Minibinder design against a Bosea APCDD1 domain-containing protein

The target was an APCDD1 domain-containing protein from the bacterium Bosea, and the sequence used may cover just one domain of it.

Target sequence: MITAPALALMAMLAPSVRAQDASAALTGNWQGTYVCAQGKTGLTLTIDPQDGREFSGVFQFYAVRENITVPDGCFTVSGRIRSGGAVDIIGSTWIKRPAGYITVDLHGRVGQGGTNMSGTVATPGYGNLCSRFELTRTATKPSVEETCRVEAPVVSFAP

The site was built mostly from loops. The target's Ala37 and Gln38 formed one stretch, Arg65 to Thr69 another and Ala99 to Ile102 a third, with Tyr126, Leu129 and Cys130 also contributing. Strands supplied Tyr34, Cys36, Thr41 and Phe61.

Starting binder, 63 residues: MIEDDDEILEIIIEYEDVVINGQIYVIQYVTVIYRDKNGNIRTEEQQHQFGIRDADGNLIIPA

In silico complex, binder last:
Amino acid sequence: MITAPALALMAMLAPSVRAQDASAALTGNWQGTYVCAQGKTGLTLTIDPQDGREFSGVFQFYAVRENITVPDGCFTVSGRIRSGGAVDIIGSTWIKRPAGYITVDLHGRVGQGGTNMSGTVATPGYGNLCSRFELTRTATKPSVEETCRVEAPVVSFAP
Amino acid sequence: MIEDDDEILEIIIEYEDVVINGQIYVIQYVTVIYRDKNGNIRTEEQQHQFGIRDADGNLIIPA
Repeated sequence: MITAPALALMAMLAPSVRAQDASAALTGNWQGTYVCAQGKTGLTLTIDPQDGREFSGVFQFYAVRENITVPDGCFTVSGRIRSGGAVDIIGSTWIKRPAGYITVDLHGRVGQGGTNMSGTVATPGYGNLCSRFELTRTATKPSVEETCRVEAPVVSFAP
Repeated sequence: MIEDDDEILEIIIEYEDVVINGQIYVIQYVTVIYRDKNGNIRTEEQQHQFGIRDADGNLIIPA
């Protein structure tokens, strides 16, 4: 009689539909680009371990080949993830501020699989100075100043 | 278009204020002179809406 073995395996094959559980997925490094008035700009977003649906992190920006005059800078962010993977990431406190710079906010969505994030960039109080951002999860060392580094990569090991 | 292994030879930066509907925008013009991987000297021009000026003339640049 070969009837019982399928029960647990079939249930495990179905859970792929739960890829939208983003509350656990945001911690770590995200790298990509965004566009604001200064043009295309490199972005590394480092998100601290989450506490529920709220999180903190560091927004680090720098030059890319298409826009080589961008100075390095970084500021802290606070954010929230909502149902369906919607995220709001609000610029907060400067760590390294180039003269004349203001923070920006990110409003977007985490894609299926939890490895991509994209959306719009906003400048509250200044109108439509920005357009979009695109980020991909990465383990790669960010190309940013040491002062912007919230934590160095640490290989955990048992004592 | 500049590639990662191209050699940057010179960067020339110029700025221009442009008034649109009473708001002053600062446009950045960048000329990049580089050597491509075949050894040819090439030029790329980049133009960005760099920032705005507030009522006091201070430059405001969204990160």

The binder's first two strands lay against the target's Ile68 and Thr69, its third ran past Ala37 and Gln38, and its fourth paired with the backbone of Gly100 and Ile102. All structures and effects described here came from computer prediction, and none was measured. Each mutant was made from, and compared with, the best binder so far, called the template.

The first mutant had glutamine in place of Ala63, the binder's C-terminal residue, and was predicted to diminish binding. Alanine had rested against the target's Phe61 while its backbone hydrogen-bonded to Tyr34, Gln38 and Ile102. Glutamine added contact with Tyr101 but gave up the bond to Gln38, and the binder's Gln49 and Pro62 no longer packed against the target's Ala37. The larger side chain may have shifted the chain end without forming a polar bond of its own in return.

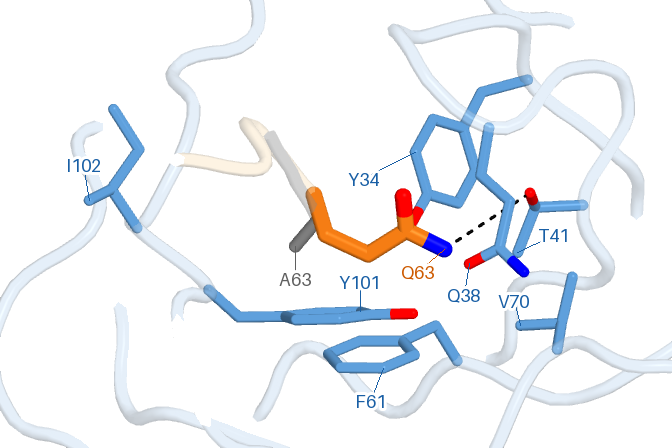
Glutamine in place of Ala63 near the target's Tyr34, Gln38, Phe61 and Tyr101, with the old side chain gray, the new one orange and target residues blue. These views use one predicted model apiece and draw its polar contacts as dashes; the discussion ignores those that don't recur across predictions.

Glutamine in place of Asp4, together with phenylalanine in place of Gln49, was predicted to be neutral. Position 4 only grazed the target's Arg65 in either form. Phe49 kept its contact with the target's Ala37 and reached the hydrophobic Leu129, but lost a backbone hydrogen bond to Ala37, so gain and loss may have cancelled.

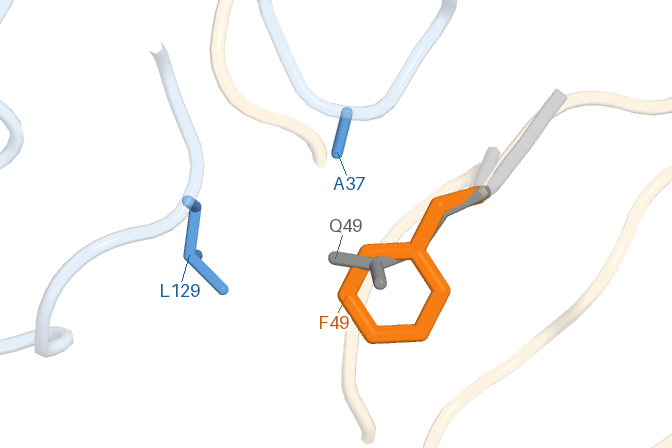
Phenylalanine in place of Gln49, beside the target's Ala37 and Leu129.

Valine in place of Ile61 left predicted binding essentially unchanged, and the starting design remained the template. Both residues paired through their backbone with the target's Gly100 and Ile102 and lay against Gly100 and Tyr101. Valine is a carbon smaller but shares the beta-branching that suits a strand. Elsewhere, the binder's Asp4 gained a salt bridge to the target's Arg65, while Gln46 lost its hydrogen bond to the Arg65 backbone.

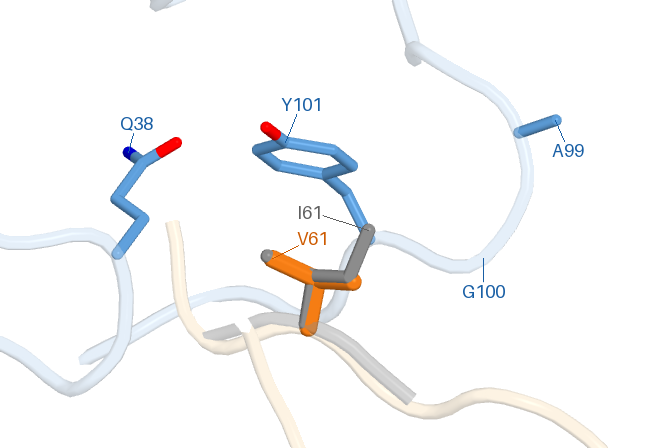
Valine in place of Ile61, near the target's Gly100 and Tyr101.

A mutant with methionine in place of Ile60 and alanine in place of Pro62 was predicted to be deleterious. Met60 still touched the target's Tyr126 but no longer Ile102. The proline ring had nestled among the target's Cys36, Ala37, Ile102, Thr123 and Leu129, of which alanine reached only Cys36 and Leu129. Thinner hydrophobic packing was the likely cause, though it could not be assigned to either edit alone.

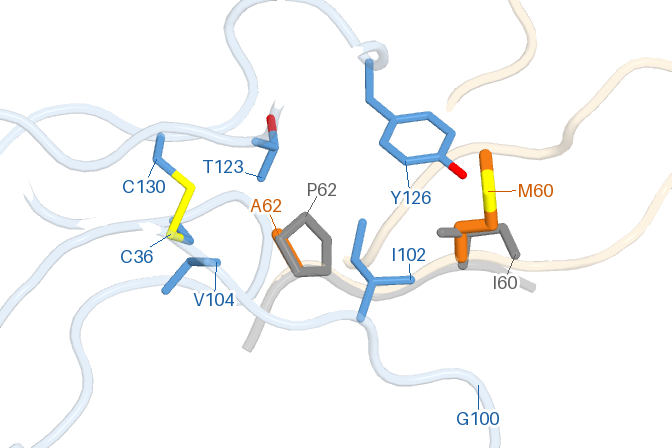
Methionine in place of Ile60 and alanine in place of Pro62, with the target's Cys36, Ile102, Thr123 and Tyr126.

With lysine in place of Ala63, the predicted effect was neutral. Like glutamine, lysine cost the backbone bond to the target's Gln38 and the packing of neighbouring binder residues against Ala37. However, it also hydrogen-bonded to the target's Thr41 and the backbone of Ala37, and lay along Thr41, Phe61 and Tyr101. Its long, flexible side chain apparently found enough polar partners to offset the disturbance.

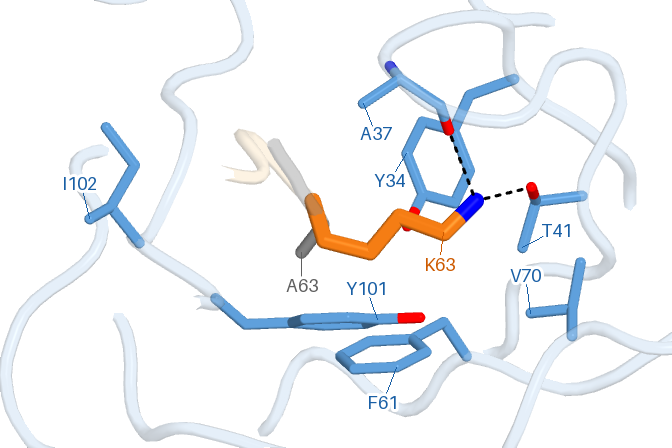
Lysine in place of Ala63, among the target's Ala37, Thr41, Phe61 and Tyr101.

Valine in place of Ile11, on the first strand, was also predicted to be neutral. Isoleucine had packed against the target's Ile68, whereas the shorter valine only brushed Ile68 and Thr69. That contact seemed dispensable, perhaps because the binder's Val32 also covered Ile68.

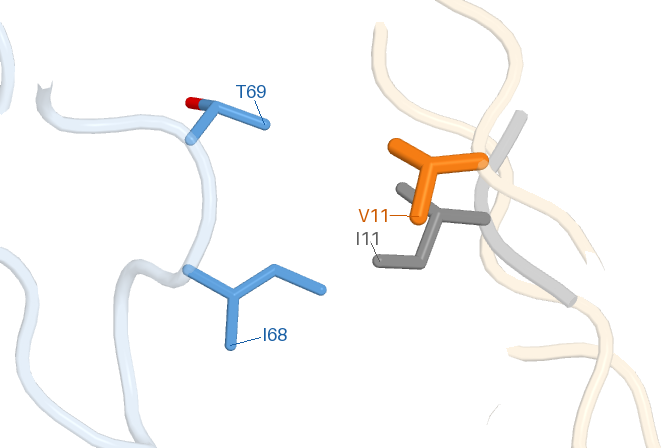
Valine in place of Ile11, facing the target's Ile68 and Thr69.

Methionine in place of Ile61 was predicted to diminish binding. It kept the backbone pairing with the target's Gly100 and Ile102 and the packing against Gly100 and Tyr101, so the contacts did not explain the decline. One possibility is that a flexible, unbranched side chain steadied the fourth strand less well than isoleucine or valine.

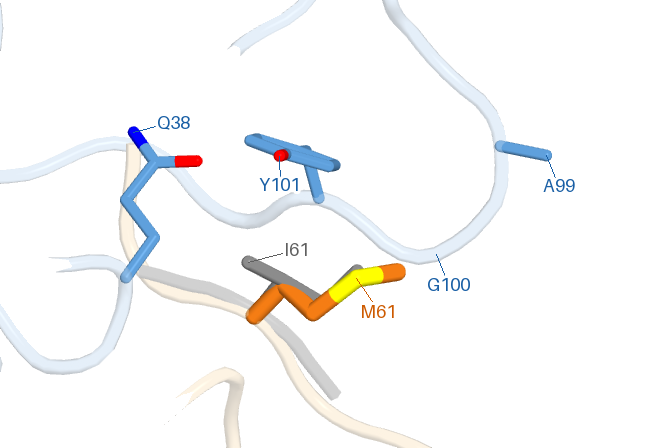
Methionine in place of Ile61, near the target's Gly100 and Tyr101.

Leucine in place of Ala63 was predicted to be deleterious. This mutant could not be placed on the target with confidence, so nothing reliable replaced alanine's contacts with the target's Tyr34, Gln38, Phe61 and Ile102. Leucine adds bulk without lysine's capacity for side-chain hydrogen bonds, which may have made it a poor fit.

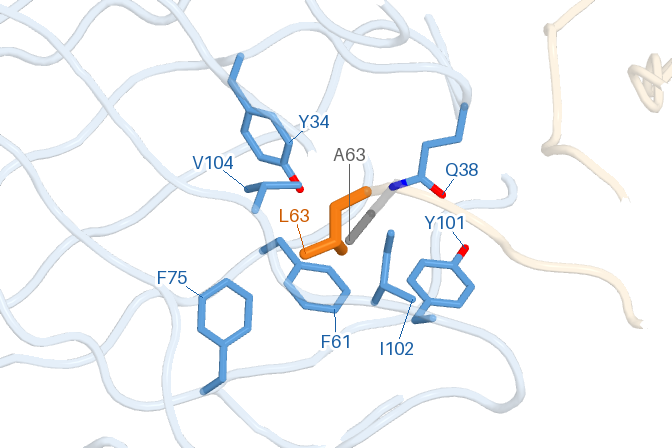
Leucine in place of Ala63, with the target's Tyr34, Gln38, Phe61 and Ile102.

Aspartate in place of Glu3, combined with tyrosine in place of Gln46, was predicted to boost binding, and this mutant became the template. Position 3 stayed at the fringe of the target's Arg65. Gln46 had hydrogen-bonded to the backbone of Arg65, whereas Tyr46 lay against the target's Asn67 and bonded to the backbone of Ile68. The binder's Asp4 also formed a salt bridge with Arg65, and its His48 bonded to the backbone of the target's Gln38. Tyrosine, offering both a flat ring and a hydroxyl, looked the likelier contributor, but this mutant did not separate the edits.

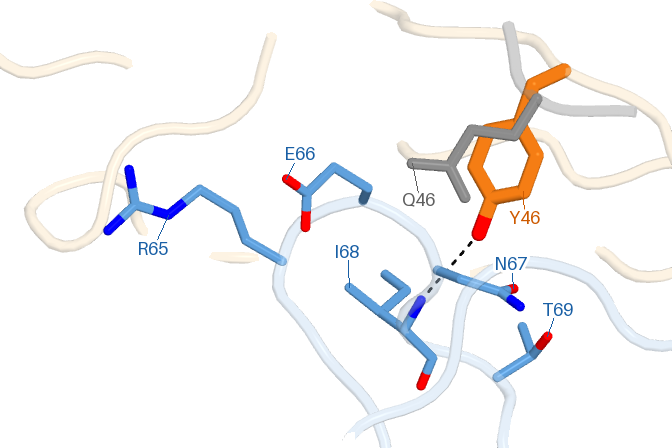
Tyrosine in place of Gln46, along the target's Arg65, Asn67 and Ile68.

Threonine in place of Leu59, with isoleucine in place of Ala63, was predicted to be strongly deleterious. Position 59 made only glancing contact with the target's Gly100 before and after. Ile63 reached beyond the target's Phe61 to Pro71, Tyr101 and Val104, but lost the backbone bond to Gln38. The binder's Ile61 also lost its pairing with Gly100, and Pro62 its contact with the target's Cys36. Bulk at the terminus may have pried the fourth strand out of position, although Thr59 could have shared the blame.

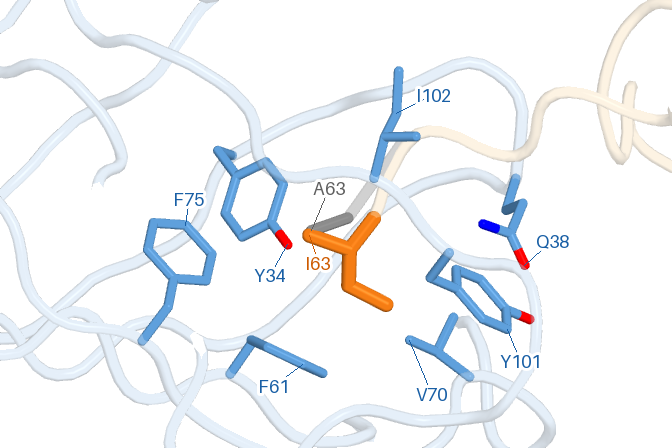
Isoleucine in place of Ala63, near the target's Tyr34, Gln38, Phe61 and Tyr101.

Lysine in place of His48, on the third strand, was predicted to be beneficial and was carried forward. Histidine had hydrogen-bonded to the target's Asn67 and the backbone of Gln38. Lysine kept these bonds, moved its packing from Gln38 to Asn67 and added a hydrogen bond to Thr69. Its reach and its amino group probably let it tie these two target loops together more effectively. The binder's Pro62 gained contact with the target's Cys130, while Tyr46 and Phe50 lost their bonds to the backbone of the target's Ile68 and Ala37, respectively.

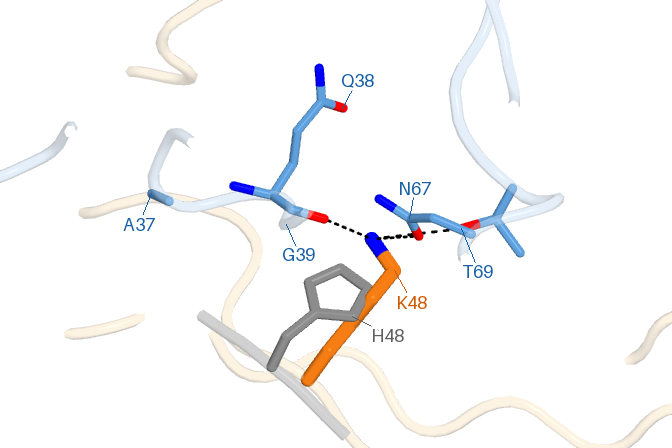
Lysine in place of His48, with the target's Gln38, Asn67 and Thr69.

Valine in place of Ile61, tried again on this template, was predicted to boost binding, and the mutant became the new template. The pairing with the target's Gly100 and Ile102 and the packing against Gly100 and Tyr101 were unchanged, so the contacts offered no reason for the gain. The same edit had been neutral in the starting design, which suggested that its value depended on the edits acquired since.

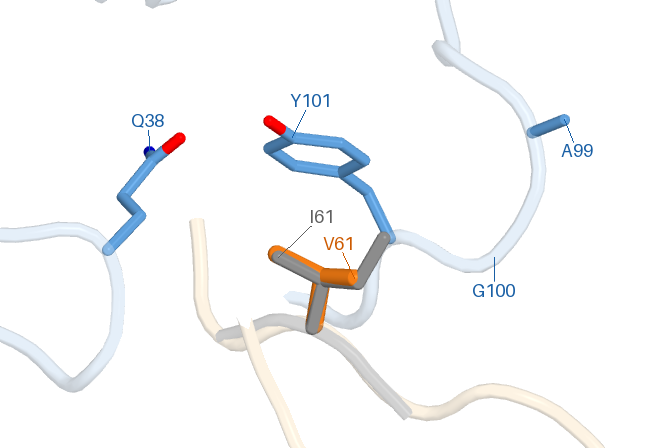
Valine in place of Ile61, with the target's Gln38, Gly100 and Tyr101.

Alanine in place of Lys48 was predicted to diminish binding sharply. The methyl group scarcely reached the target's Gln38 and could make none of lysine's hydrogen bonds to Gln38, Asn67 and Thr69. Packing also lapsed between the binder's Phe50 and the target's Tyr101, and between its Val61 and the target's Gly100. New hydrogen bonds from the binder's Tyr46 and Gln49 did not compensate, consistent with position 48 serving as a polar anchor.

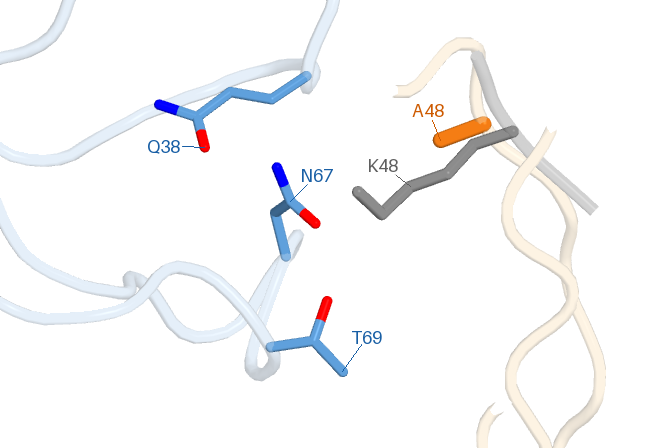
Alanine in place of Lys48, facing the target's Gln38, Asn67 and Thr69.

A large loss of binding was predicted for glutamine in place of Val30, on the second strand. Valine had packed against the target's Thr69, and glutamine kept that contact and even added a hydrogen bond to it. The contacts therefore did not account for the loss. A longer polar side chain may have been costly to bury here, or may have supported the binder's sheet less well than valine.

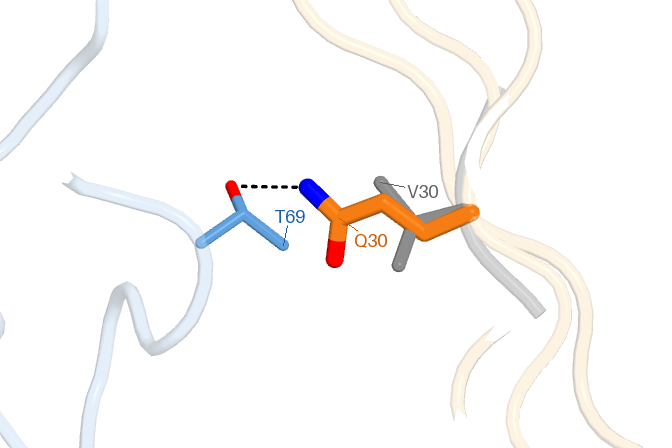
Glutamine in place of Val30, against the target's Thr69.

Isoleucine in place of Gly51 was likewise predicted to be strongly deleterious. Either residue made only faint contact with the target's Ala37, and the losses appeared elsewhere. The binder's Ile13 and Gln28 let go of the target's Thr69, and Lys48 lost its bond to the backbone of Gln38. Glycine may have allowed a backbone shape or close fit that a branched side chain could not, with consequences across the sheet.

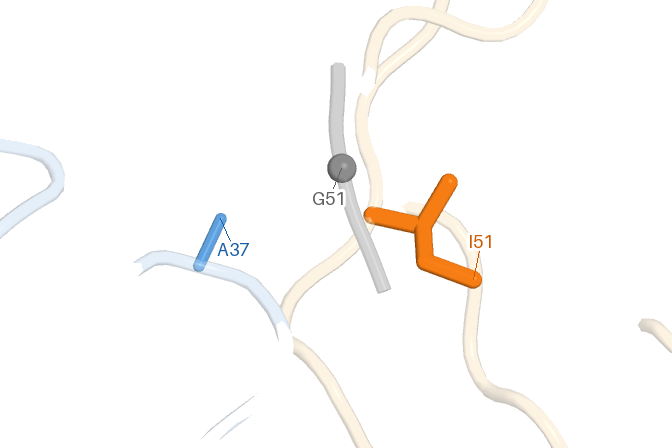
Isoleucine in place of Gly51, near the target's Ala37.

For valine in place of Ile13, the prediction was neutral. Both side chains packed against the target's Thr69, so the extra carbon of isoleucine appeared to add little.

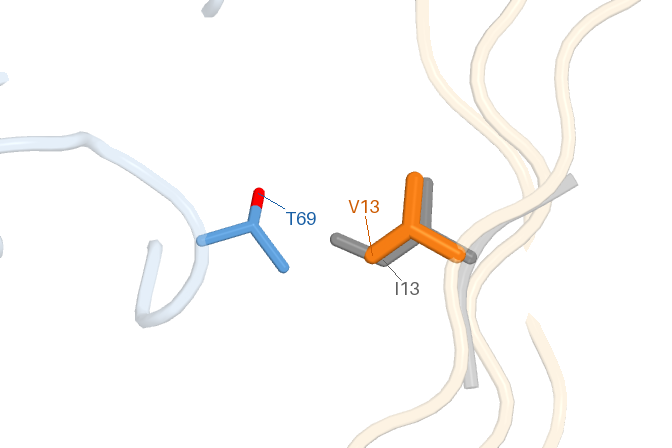
Valine in place of Ile13, beside the target's Thr69.

Isoleucine in place of Val32, paired with glutamine in place of Tyr46, was predicted to diminish binding. Position 32 packed against the target's Ile68 in both forms. Tyr46 touched the target's Ile68 and Thr69 only lightly in this template, and glutamine made no lasting contact at all. The binder's Lys48 also lost its bond to the backbone of the target's Gln38.

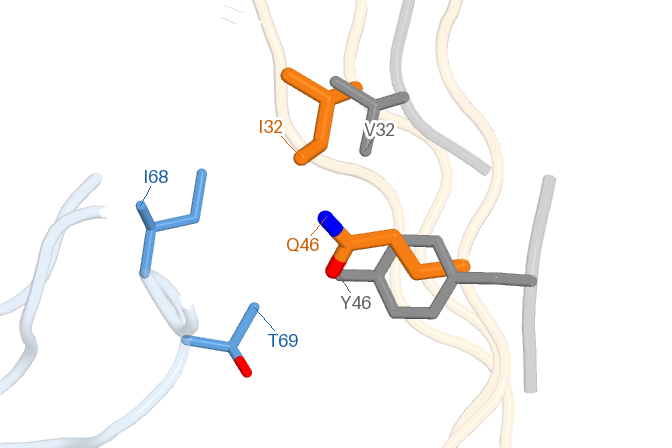
Isoleucine in place of Val32 and glutamine in place of Tyr46, with the target's Ile68 and Thr69.

On its own, glutamine in place of Tyr46 was predicted to be strongly deleterious. This isolated tyrosine as important and suggested that Ile32 had, if anything, softened the previous loss. Glutamine again failed to engage the target, but losing tyrosine's light touch on Ile68 and Thr69 hardly explained so large an effect. The ring may also have helped to organize nearby binder side chains.

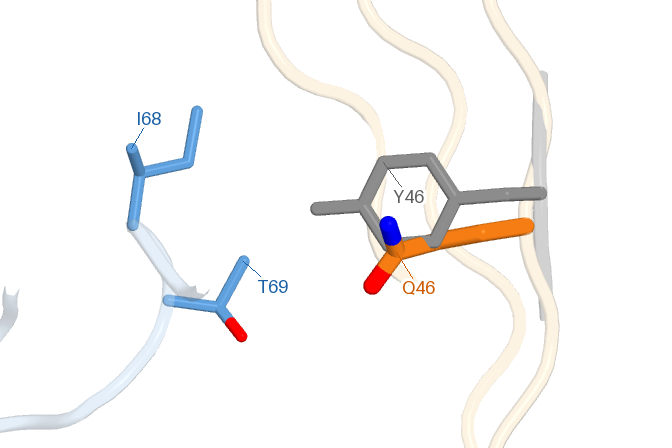
Glutamine in place of Tyr46, near the target's Ile68 and Thr69.

Threonine in place of Asp3 was predicted to be neutral. Neither residue did more than skim the target's Arg65, and the negative charge seemed unnecessary. This fitted the view that Tyr46 had supplied the earlier gain when positions 3 and 46 changed together.

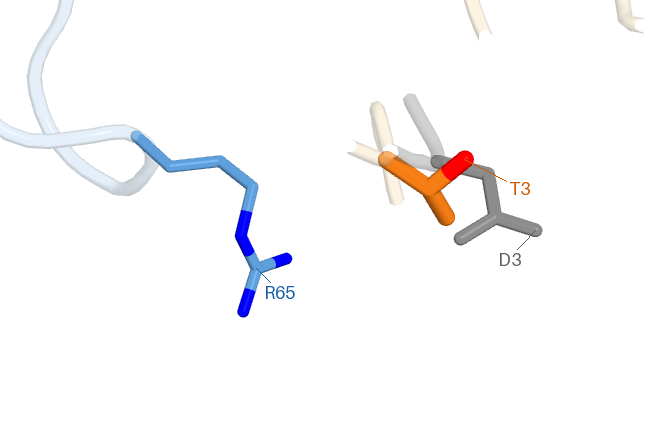
Threonine in place of Asp3, near the target's Arg65.

The best design overall carried aspartate in place of Glu3, tyrosine in place of Gln46, lysine in place of His48 and valine in place of Ile61. It was predicted to bind far better than the starting design, and its interface was modelled with confidence.

Final binder: MIDDDDEILEIIIEYEDVVINGQIYVIQYVTVIYRDKNGNIRTEEYQKQFGIRDADGNLIVPA

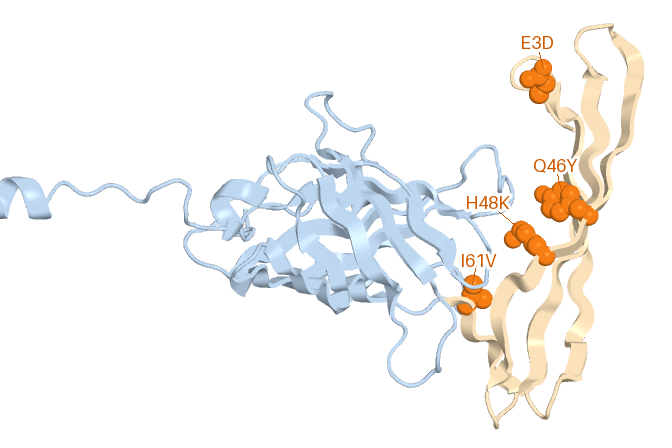
The whole final complex, with the target pale blue, the binder pale orange and the side chains that differ from the start shown as orange spheres.

The predictions favored a binder that held the target in two regions. At the target's Gln38 and Asn67 to Thr69, they favored a long hydrogen-bond donor at binder position 48, best met by lysine, along with tyrosine at 46 and a compact hydrophobic residue at 30. At the target's Gly100 to Ile102, they favored backbone pairing through a beta-branched residue at binder position 61, preferably valine, with Ile60 and Pro62 kept together to cover the surface around the target's Cys36, Tyr126 and Leu129. The binder's terminal alanine was sufficient, and lysine was tolerated there.

Binder positions 3, 11 and 13 accepted modest changes. The predictions weighed against alanine at 48, glutamine at 30 or 46, methionine at 61, bulk in place of Gly51, and glutamine or a branched hydrophobic side chain at 63, even where such edits added contacts of their own.